# Editing an antibody Fv against an S1 motif protein

The target was an S1 motif domain-containing protein from Thermosediminibacteraceae, possibly a single domain of it. Its site comprised a short helix, neighbouring loops and a patch of strand.

Target: MDELYSGLNRIRGRIIEVTERDVKIEFKGRMGMLRVPLRMLISDRHPSEGDEVELMMSYVTLINDGRS

Starting Fv: VH: QVQLQQPGADLVRPGVSVKLSCKASGYTSEFDVFNWVKQRPGQGLEWIGMILQVLNVARLSQKFKDKATLTVDKSSSTAYMQLSSPTSEDSAVYYCARMEVETFALLYWGQGTLVTVSA VL: DIVLTQSPASLTVSLGQRATISCRASKSVYDDGYNYMEWYQQKPGQPPKLLIYRGSTLQSGIPARFSGSGSRTDFTLTINPVEADDVATYYCQQSGYMHPTFGGGTKLEIK

Backbone model:
């Protein structure tokens, strides 16, 4: 189990929009933007624009091996 | 598969904080999200909050933000809920449950801890 | 918070009949192709047991006589046919917003 999560990185972003259903998160560089439903946000308060957030991310892989 | 173990009962005097435990075993992950649910005798279910194990970050309902404190011990896969300044209104069964990541449903439940706050 | 209103509060049916339990949400729980509404069964002295998730998907191991239907704000749990083992309290729960909430419960009894 721990090895499946080995190498996870914290990716920091900033909330730039809050709706009643989701937040829009801006990341630096090529990471771009991510819209995340509020049910996936763990916070002790309601999010606001300007709030910093983080997520845990690993490598991105192609689903169909051998195609590259 | 997943088992959530809770003590069966806890007798508490008013004003003396109590810390409830929920130990997960079986298929566990540092990304598990533990939920806590209150049920007073003969009453319905009331969501208290949740905690993400890997980051020890909690979300609490507005009603419980000054009553409950959620923590987790990652090394033992044990979630805790502390009730501050208990009163008779806090007498209830307290369940822990694990939220499924894809569905957000509460699939695995502990047997609950009966907290009795007596005078 | 999203208020879930269950009706009826209690229900008595005969063995072999259909039981229908309603849950209405104060706001839509539909998002990204799914309705984030769950149904739980709770027998006295036991924890709740997940029956239905995403409004209509039957949890593994749950008998097919349980079904969920509805969309957005209006949801129904149907038990058909009702068996003796179904005596319990049933709760809906929305999981689509930041704070999950439960309905008030519906107690099912058999004549």
């Amino acid at each position: 189990m721990d090895e499946l999560y080995s190498g996870l990185n914290r990716i920091r972003g900033r909330i730039i929009e809050v709706t009643e259903r989701d937040v829009k998160i801006e990341f630096k560089g090529r990471m771009g933007m991510l819209r995340v439903p509020l049910r996936m946000l763990i916070s002790d308060r309601h999010p606001s624009e300007g709030d910093e957030v983080e997520l845990m991310m690993s490598y991105v892989t192609l689903i169909n091996d051998g195609r590259s | 598969q997943v088992q959530l173990q809770q003590p069966g009962a806890d007798l508490v005097r008013p004003g003396v904080s109590v810390k409830l435990s929920c130990k997960a075993s079986g298929y566990t992950s540092e990304f598990d999200v533990f939920n806590w649910v209150k049920q007073r005798p003969g009453q319905g279910l009331e969501w208290i909050g949740m905690i993400l194990q890997v980051l020890n970050v909690a979300r609490l309902s507005q009603k419980f933000k000054d009553k409950a404190t959620l923590t987790v011990d990652k090394s033992s896969s044990t979630a805790y809920m502390q009730l501050s300044s208990p009163t008779s209104e806090d007498s209830a069964v307290y369940y822990c449950a694990r939220m499924e990541v894809e569905t957000f449903a509460l699939l695995y439940w502990g047997q609950g801890t009966l907290v009795t706050v007596s005078a | 918070d999203i208020v879930l209103t269950q009706s009826p509060a209690s229900l008595t049916v005969s063995l072999g009949q259909r039981a229908t339990i309603s849950c209405r949400a104060s706001k839509s729980v539909y998002d990204d192709g799914y309705n984030y509404m769950e149904w739980y069964q709770q027998k006295p002295g036991q924890p709740p047991k997940l029956l239905i998730y995403r409004g209509s998907t039957l949890q593994s191991g749950i008998p097919a006589r349980f079904s969920g239907s509805g969309s957005r704000t209006d949801f129904t749990l149907t038990i058909n046919p009702v068996e003796a083992d179904d005596v319990a309290t049933y709760y809906c729960q929305q999981s689509g917003y930041m704070h999950p909430t439960f309905g008030g419960g519906t107690k099912l009894e058999i004549k």

HC and LC mark the binder's heavy and light chains, each numbered sequentially rather than by an antibody scheme. Initially, the LC lay against target Arg21 and Arg39, while the HC reached target Ile42 and Met56.

All structures were predicted, and every outcome came from comparing modelled interfaces, with nothing measured. Each trial edited the best design so far, the incumbent.

## Trial 1: histidine in place of HC Leu55

Histidine scored level with the incumbent, which stayed. In CDR-H2, leucine had only grazed target Glu54, whereas histidine hydrogen-bonded to it. HC Val57 also gained contact with target Ser43, but HC Arg59 lost its bond to the target Arg39 backbone, perhaps cancelling any benefit.

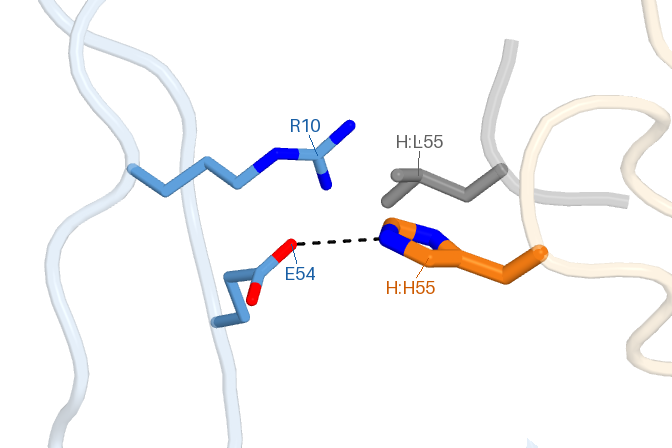
Histidine (orange) in place of HC Leu55 (gray), with target Arg10 and Glu54 (blue). Dashes in these pictures mark polar contacts in a single prediction; a bond that most other predictions lack is treated as absent in the text.

## Trial 2: tyrosine in place of LC Val29, arginine in place of LC Gly96

The pair brought a large predicted loss and was discarded. Valine had brushed target Arg21, and the glycine backbone had hydrogen-bonded to target Arg39. The variant could not be placed reliably. Added bulk or charge repulsion near those arginines may have contributed.

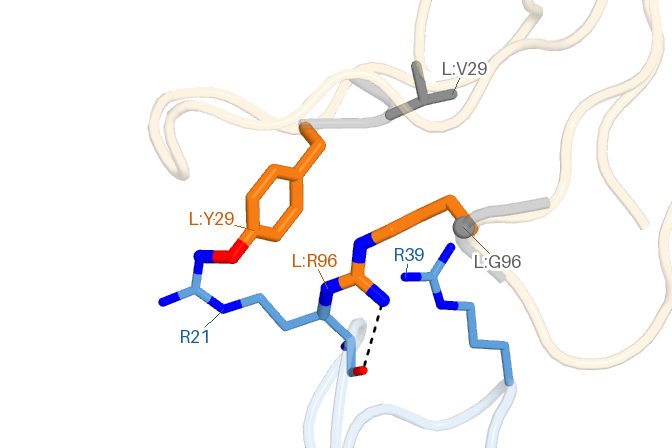
LC Tyr29 and Arg96, with target Arg21 and Arg39.

## Trial 3: isoleucine in place of LC Tyr97, leucine in place of LC Met98

These CDR-L3 edits underperformed in silico and were dropped. Tyrosine had lain against target Arg21 and hydrogen-bonded to it, while methionine had touched target Ser43, His46 and Pro47. The new binding geometry was uncertain, and neither edit could be blamed individually.

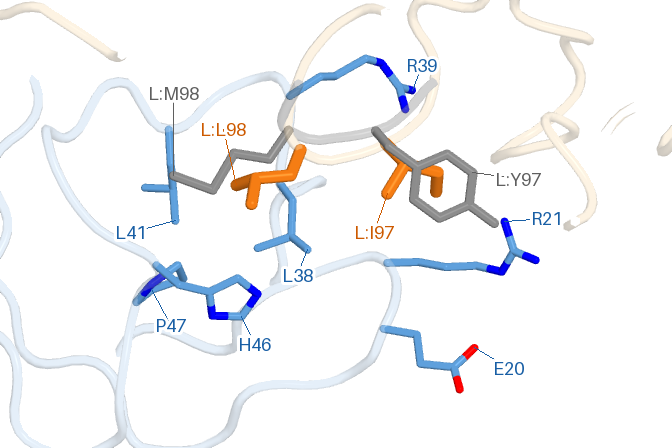
LC Ile97 and Leu98, with target Arg21, His46 and Pro47.

## Trial 4: glycine in place of HC Ser29

Glycine left predicted affinity about the same and was not kept. Neither residue at this CDR-H1 position touched the target consistently. HC Arg59 again lost its bond to the target Arg39 backbone, apparently at little cost.

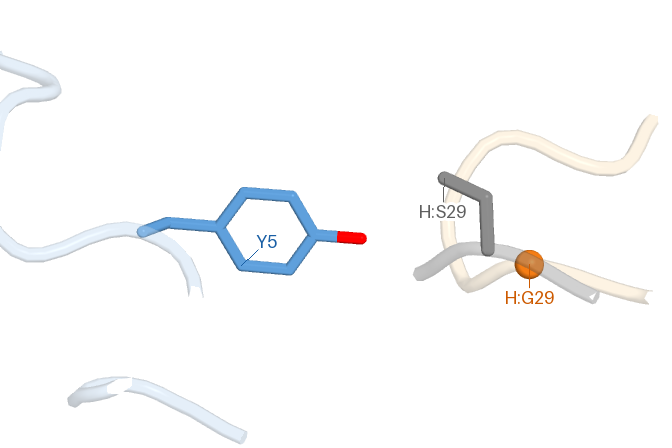
Glycine in place of HC Ser29, with target Tyr5.

## Trial 5: leucine in place of LC Gly96

With leucine alone, the modelled interaction got much weaker, and the incumbent stood. No dependable pose emerged. Since the glycine backbone had bonded directly to target Arg39, there was probably too little room here for a bulky side chain, even an uncharged one.

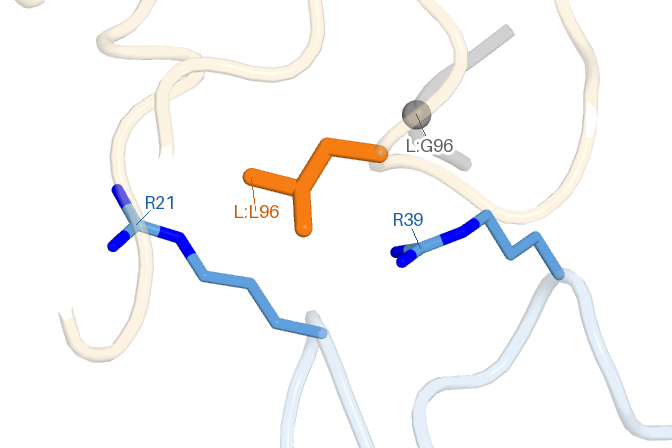
Leucine in place of LC Gly96, with target Arg21 and Arg39.

## Trial 6: alanine in place of HC Ser29, tyrosine in place of HC Phe31

This pair matched the incumbent in silico without replacing it. Alanine just reached target Asp2. Tyrosine kept phenylalanine's packing against target Tyr5 and Leu8 but lost target Met56, suggesting that this ring contact was dispensable.

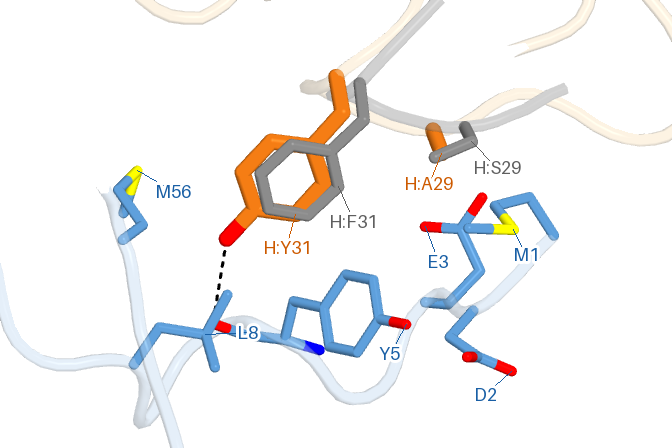
HC Ala29 and Tyr31, with target Asp2, Tyr5, Leu8 and Met56.

## Trial 7: glutamate in place of LC Met98

Glutamate made no clear predicted difference and was set aside. Methionine's packing around target His46 gave way to a hydrogen bond with that histidine and contact with target Leu38, while HC Arg59 left target Ser43. The exchange looked roughly even.

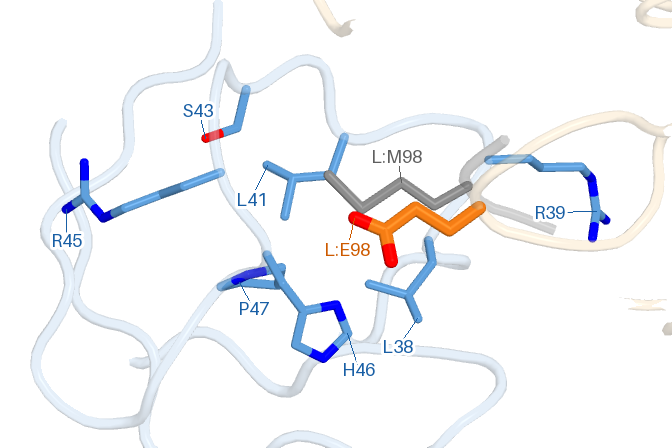
Glutamate in place of LC Met98, with target Leu38, Ser43 and His46.

## Trial 8: leucine in place of HC Ser29, tyrosine in place of HC Arg59

Predicted affinity fell sharply, so neither edit survived. Serine had lacked steady contacts, but arginine had hydrogen-bonded to the backbone of target Leu38, Arg39 and Leu41. Tyrosine cannot reproduce a guanidinium group's array of donors, making it the likelier cause, though the variant's pose was unresolved.

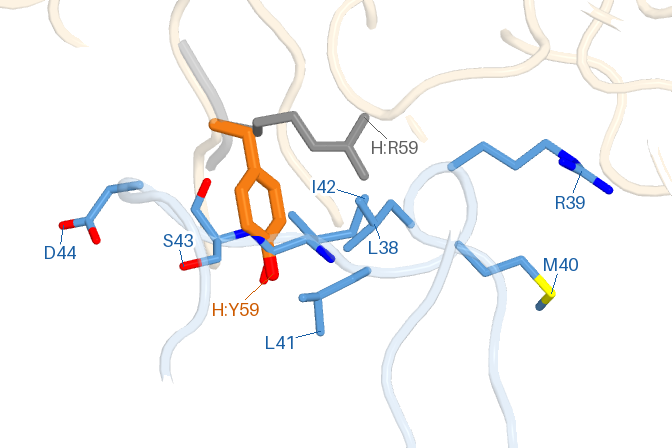
HC Tyr59 overlaid on the earlier pose, with target Leu38 through Asp44.

## Trial 9: leucine in place of LC Tyr36, isoleucine in place of LC Tyr97

The aliphatic pair scored below the incumbent and was rejected. LC Tyr36 had supplied packing and hydrogen bonding to target Arg39, as LC Tyr97 had to target Arg21. Aromatic rings often suit arginine, so removing either may have mattered, but no trustworthy pose showed how.

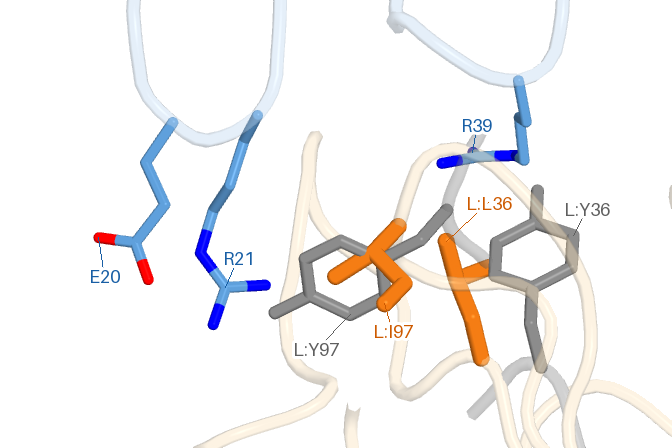
LC Leu36 and Ile97, with target Glu20, Arg21 and Arg39.

## Trial 10: tryptophan in place of HC Arg59, serine in place of LC Tyr97

This combination underperformed badly in silico and was abandoned. It removed both the arginine that bonded to the target backbone and the ring against target Arg21, leaving no convincing pose. Suspicion again fell on losing HC Arg59, although that edit was not isolated.

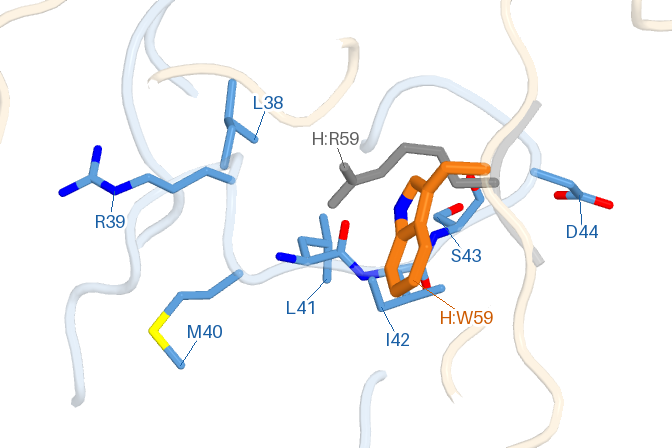
HC Trp59 overlaid on the earlier pose, with target Leu38 through Asp44.

## Trial 11: leucine in place of LC Tyr97

Predicted affinity held steady with leucine, and the incumbent remained. Packing against target Arg21 persisted without the hydrogen bond, so neither ring nor hydroxyl seemed essential. The earlier losses involving isoleucine might therefore have reflected its branching near the backbone, or its partner edits.

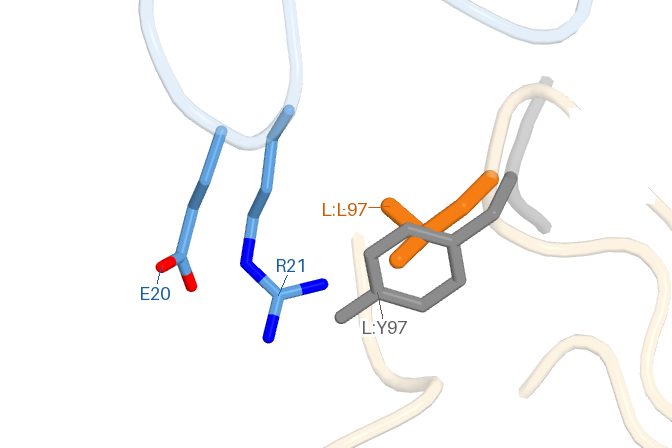
Leucine in place of LC Tyr97, with target Glu20 and Arg21.

## Trial 12: arginine in place of HC Glu30

Reversing this charge was about neutral in silico and was not adopted. Glutamate had rested against target Tyr5, which arginine merely skimmed. Neither that packing nor the charge appeared decisive.

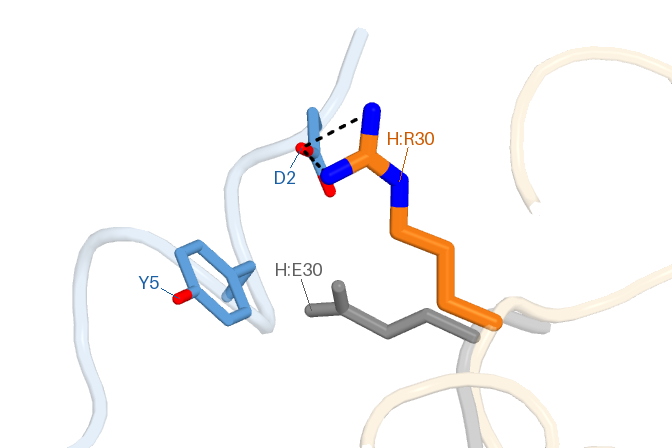
Arginine in place of HC Glu30, with target Asp2 and Tyr5.

## Trial 13: methionine in place of HC Val57, asparagine in place of LC Met98

A large predicted loss ruled out this pair. HC Val57 had contacted target Ile42, and LC Met98 the target's His46 loop. Because LC position 98 had tolerated polar glutamate, crowding at HC position 57 was plausible, but without a reliable pose the cause stayed open.

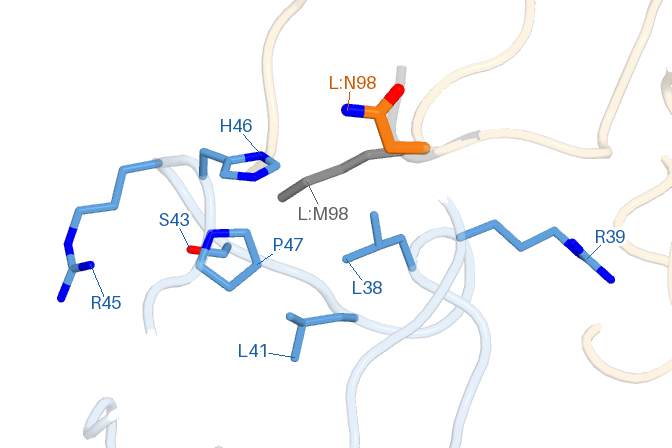
Asparagine in place of LC Met98, with target Ser43, His46 and Pro47.

## Trial 14: serine in place of LC Gly96, tryptophan in place of LC Tyr97

The modelled interaction got stronger, and both edits entered the incumbent. Serine retained the backbone bond to target Arg39 and added backbone and side-chain hydrogen bonds to target Arg21. Tryptophan gave up tyrosine's hydrogen bond but covered target Glu20 as well as Arg21, while LC Met98 lost target Pro47. A small polar residue beside a broad ring seemed to suit this loop, though their contributions were inseparable.

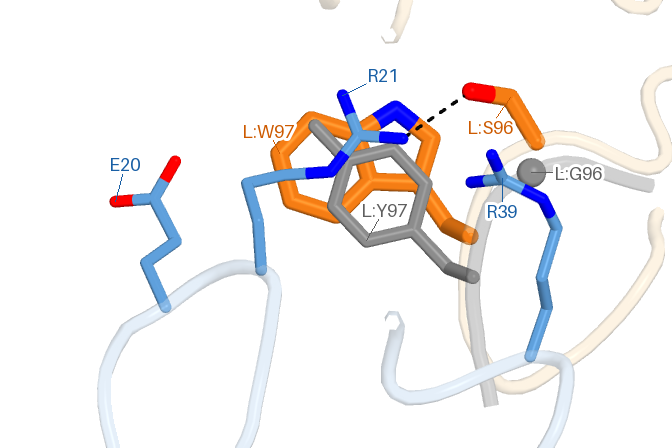
LC Ser96 and Trp97, with target Glu20, Arg21 and Arg39.

## Trial 15: lysine in place of HC Leu55, alanine in place of LC Ser96

Together these scored alongside the new incumbent and were not retained. Lysine turned packing against target Glu54 into a salt bridge. Alanine kept the bond to target Arg39 but lost those to target Arg21. Packing also lapsed between HC Met50 and target Ile42, and between LC Asp31 and target Arg21. Gains and losses may have balanced.

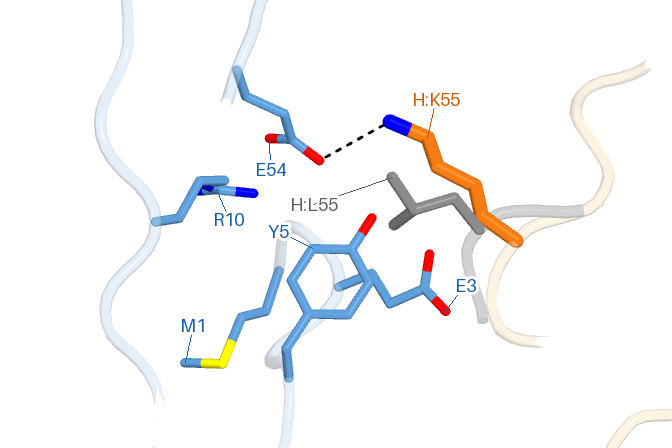
Lysine in place of HC Leu55, with target Arg10 and Glu54.

## Trial 16: phenylalanine in place of HC Leu55

Phenylalanine gave a predicted gain and was carried forward. Where leucine had met only target Glu54, the ring spread across target Arg10, Glu54, Leu55 and Met56. HC Arg59 also regained packing against target Ile42. Covering these strands apparently mattered more than the polar pairing offered by histidine or lysine.

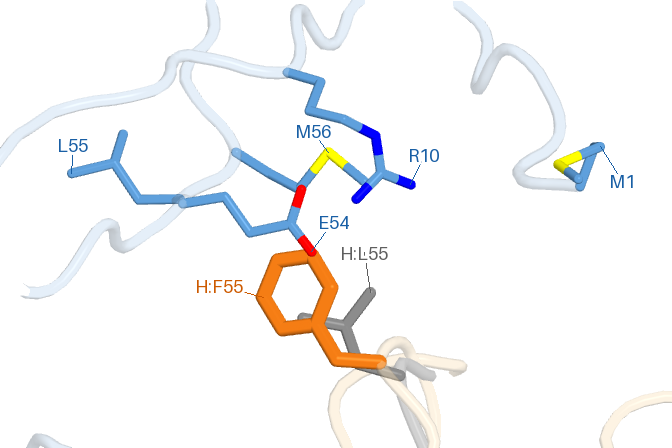
Phenylalanine in place of HC Leu55, with target Arg10, Glu54, Leu55 and Met56.

## Trial 17: valine in place of HC Phe31, alanine in place of HC Val57

The smaller pair outperformed the incumbent in silico and replaced it. HC Val31 kept target Met56 but released target Leu8, and HC Ala57 only grazed target Ile42, where valine had lately touched target Ser43. Meanwhile HC Glu30 reached target Leu8, and HC Val54 reached target Met56. Trimming may have let the loops settle closer, despite bringing framework HC Lys74 near the like-charged target Arg10. Neither edit was tested alone.

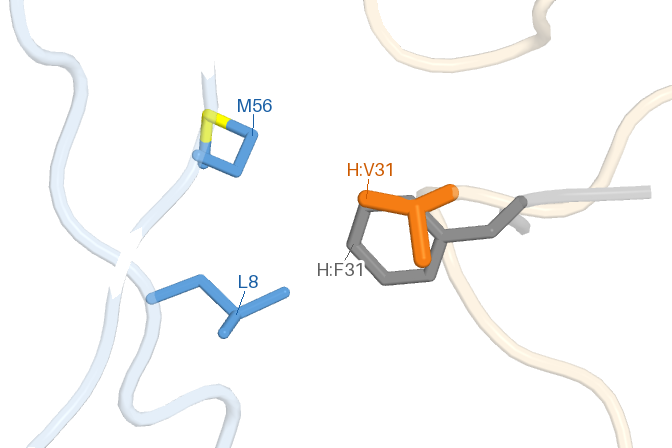
Valine in place of HC Phe31, with target Leu8 and Met56.

## The combined edits

The best design carried HC Val31, Phe55 and Ala57 with LC Ser96 and Trp97. It scored far above the start, with a confidently predicted interface.

Final Fv: VH: QVQLQQPGADLVRPGVSVKLSCKASGYTSEVDVFNWVKQRPGQGLEWIGMILQVFNAARLSQKFKDKATLTVDKSSSTAYMQLSSPTSEDSAVYYCARMEVETFALLYWGQGTLVTVSA VL: DIVLTQSPASLTVSLGQRATISCRASKSVYDDGYNYMEWYQQKPGQPPKLLIYRGSTLQSGIPARFSGSGSRTDFTLTINPVEADDVATYYCQQSSWMHPTFGGGTKLEIK

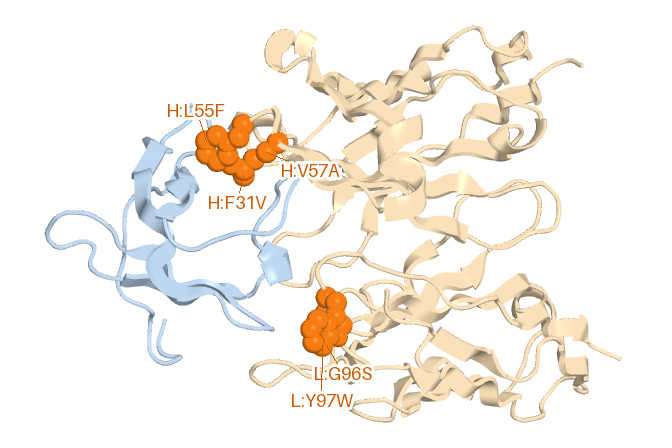
The final complex, with the target pale blue, the binder pale orange and the edited side chains as orange spheres.

## What this target wants from a binder

The predictions favored surrounding target Arg21 and Arg39 with acidic, aromatic and hydrogen-bonding partners: LC Asp31, Tyr36, and Ser96 paired with Trp97. On the HC, they favored Arg59 against the target backbone, hydrophobic Met50 and Leu52 around target Ile42, and Phe55 across the strands, with smaller residues jointly at positions 31 and 57.

They argued against bulk at LC position 96 and, from paired edits only, against aromatics replacing HC Arg59. Extra hydrogen bonds or salt bridges to target Glu54 or His46 brought no net predicted gain.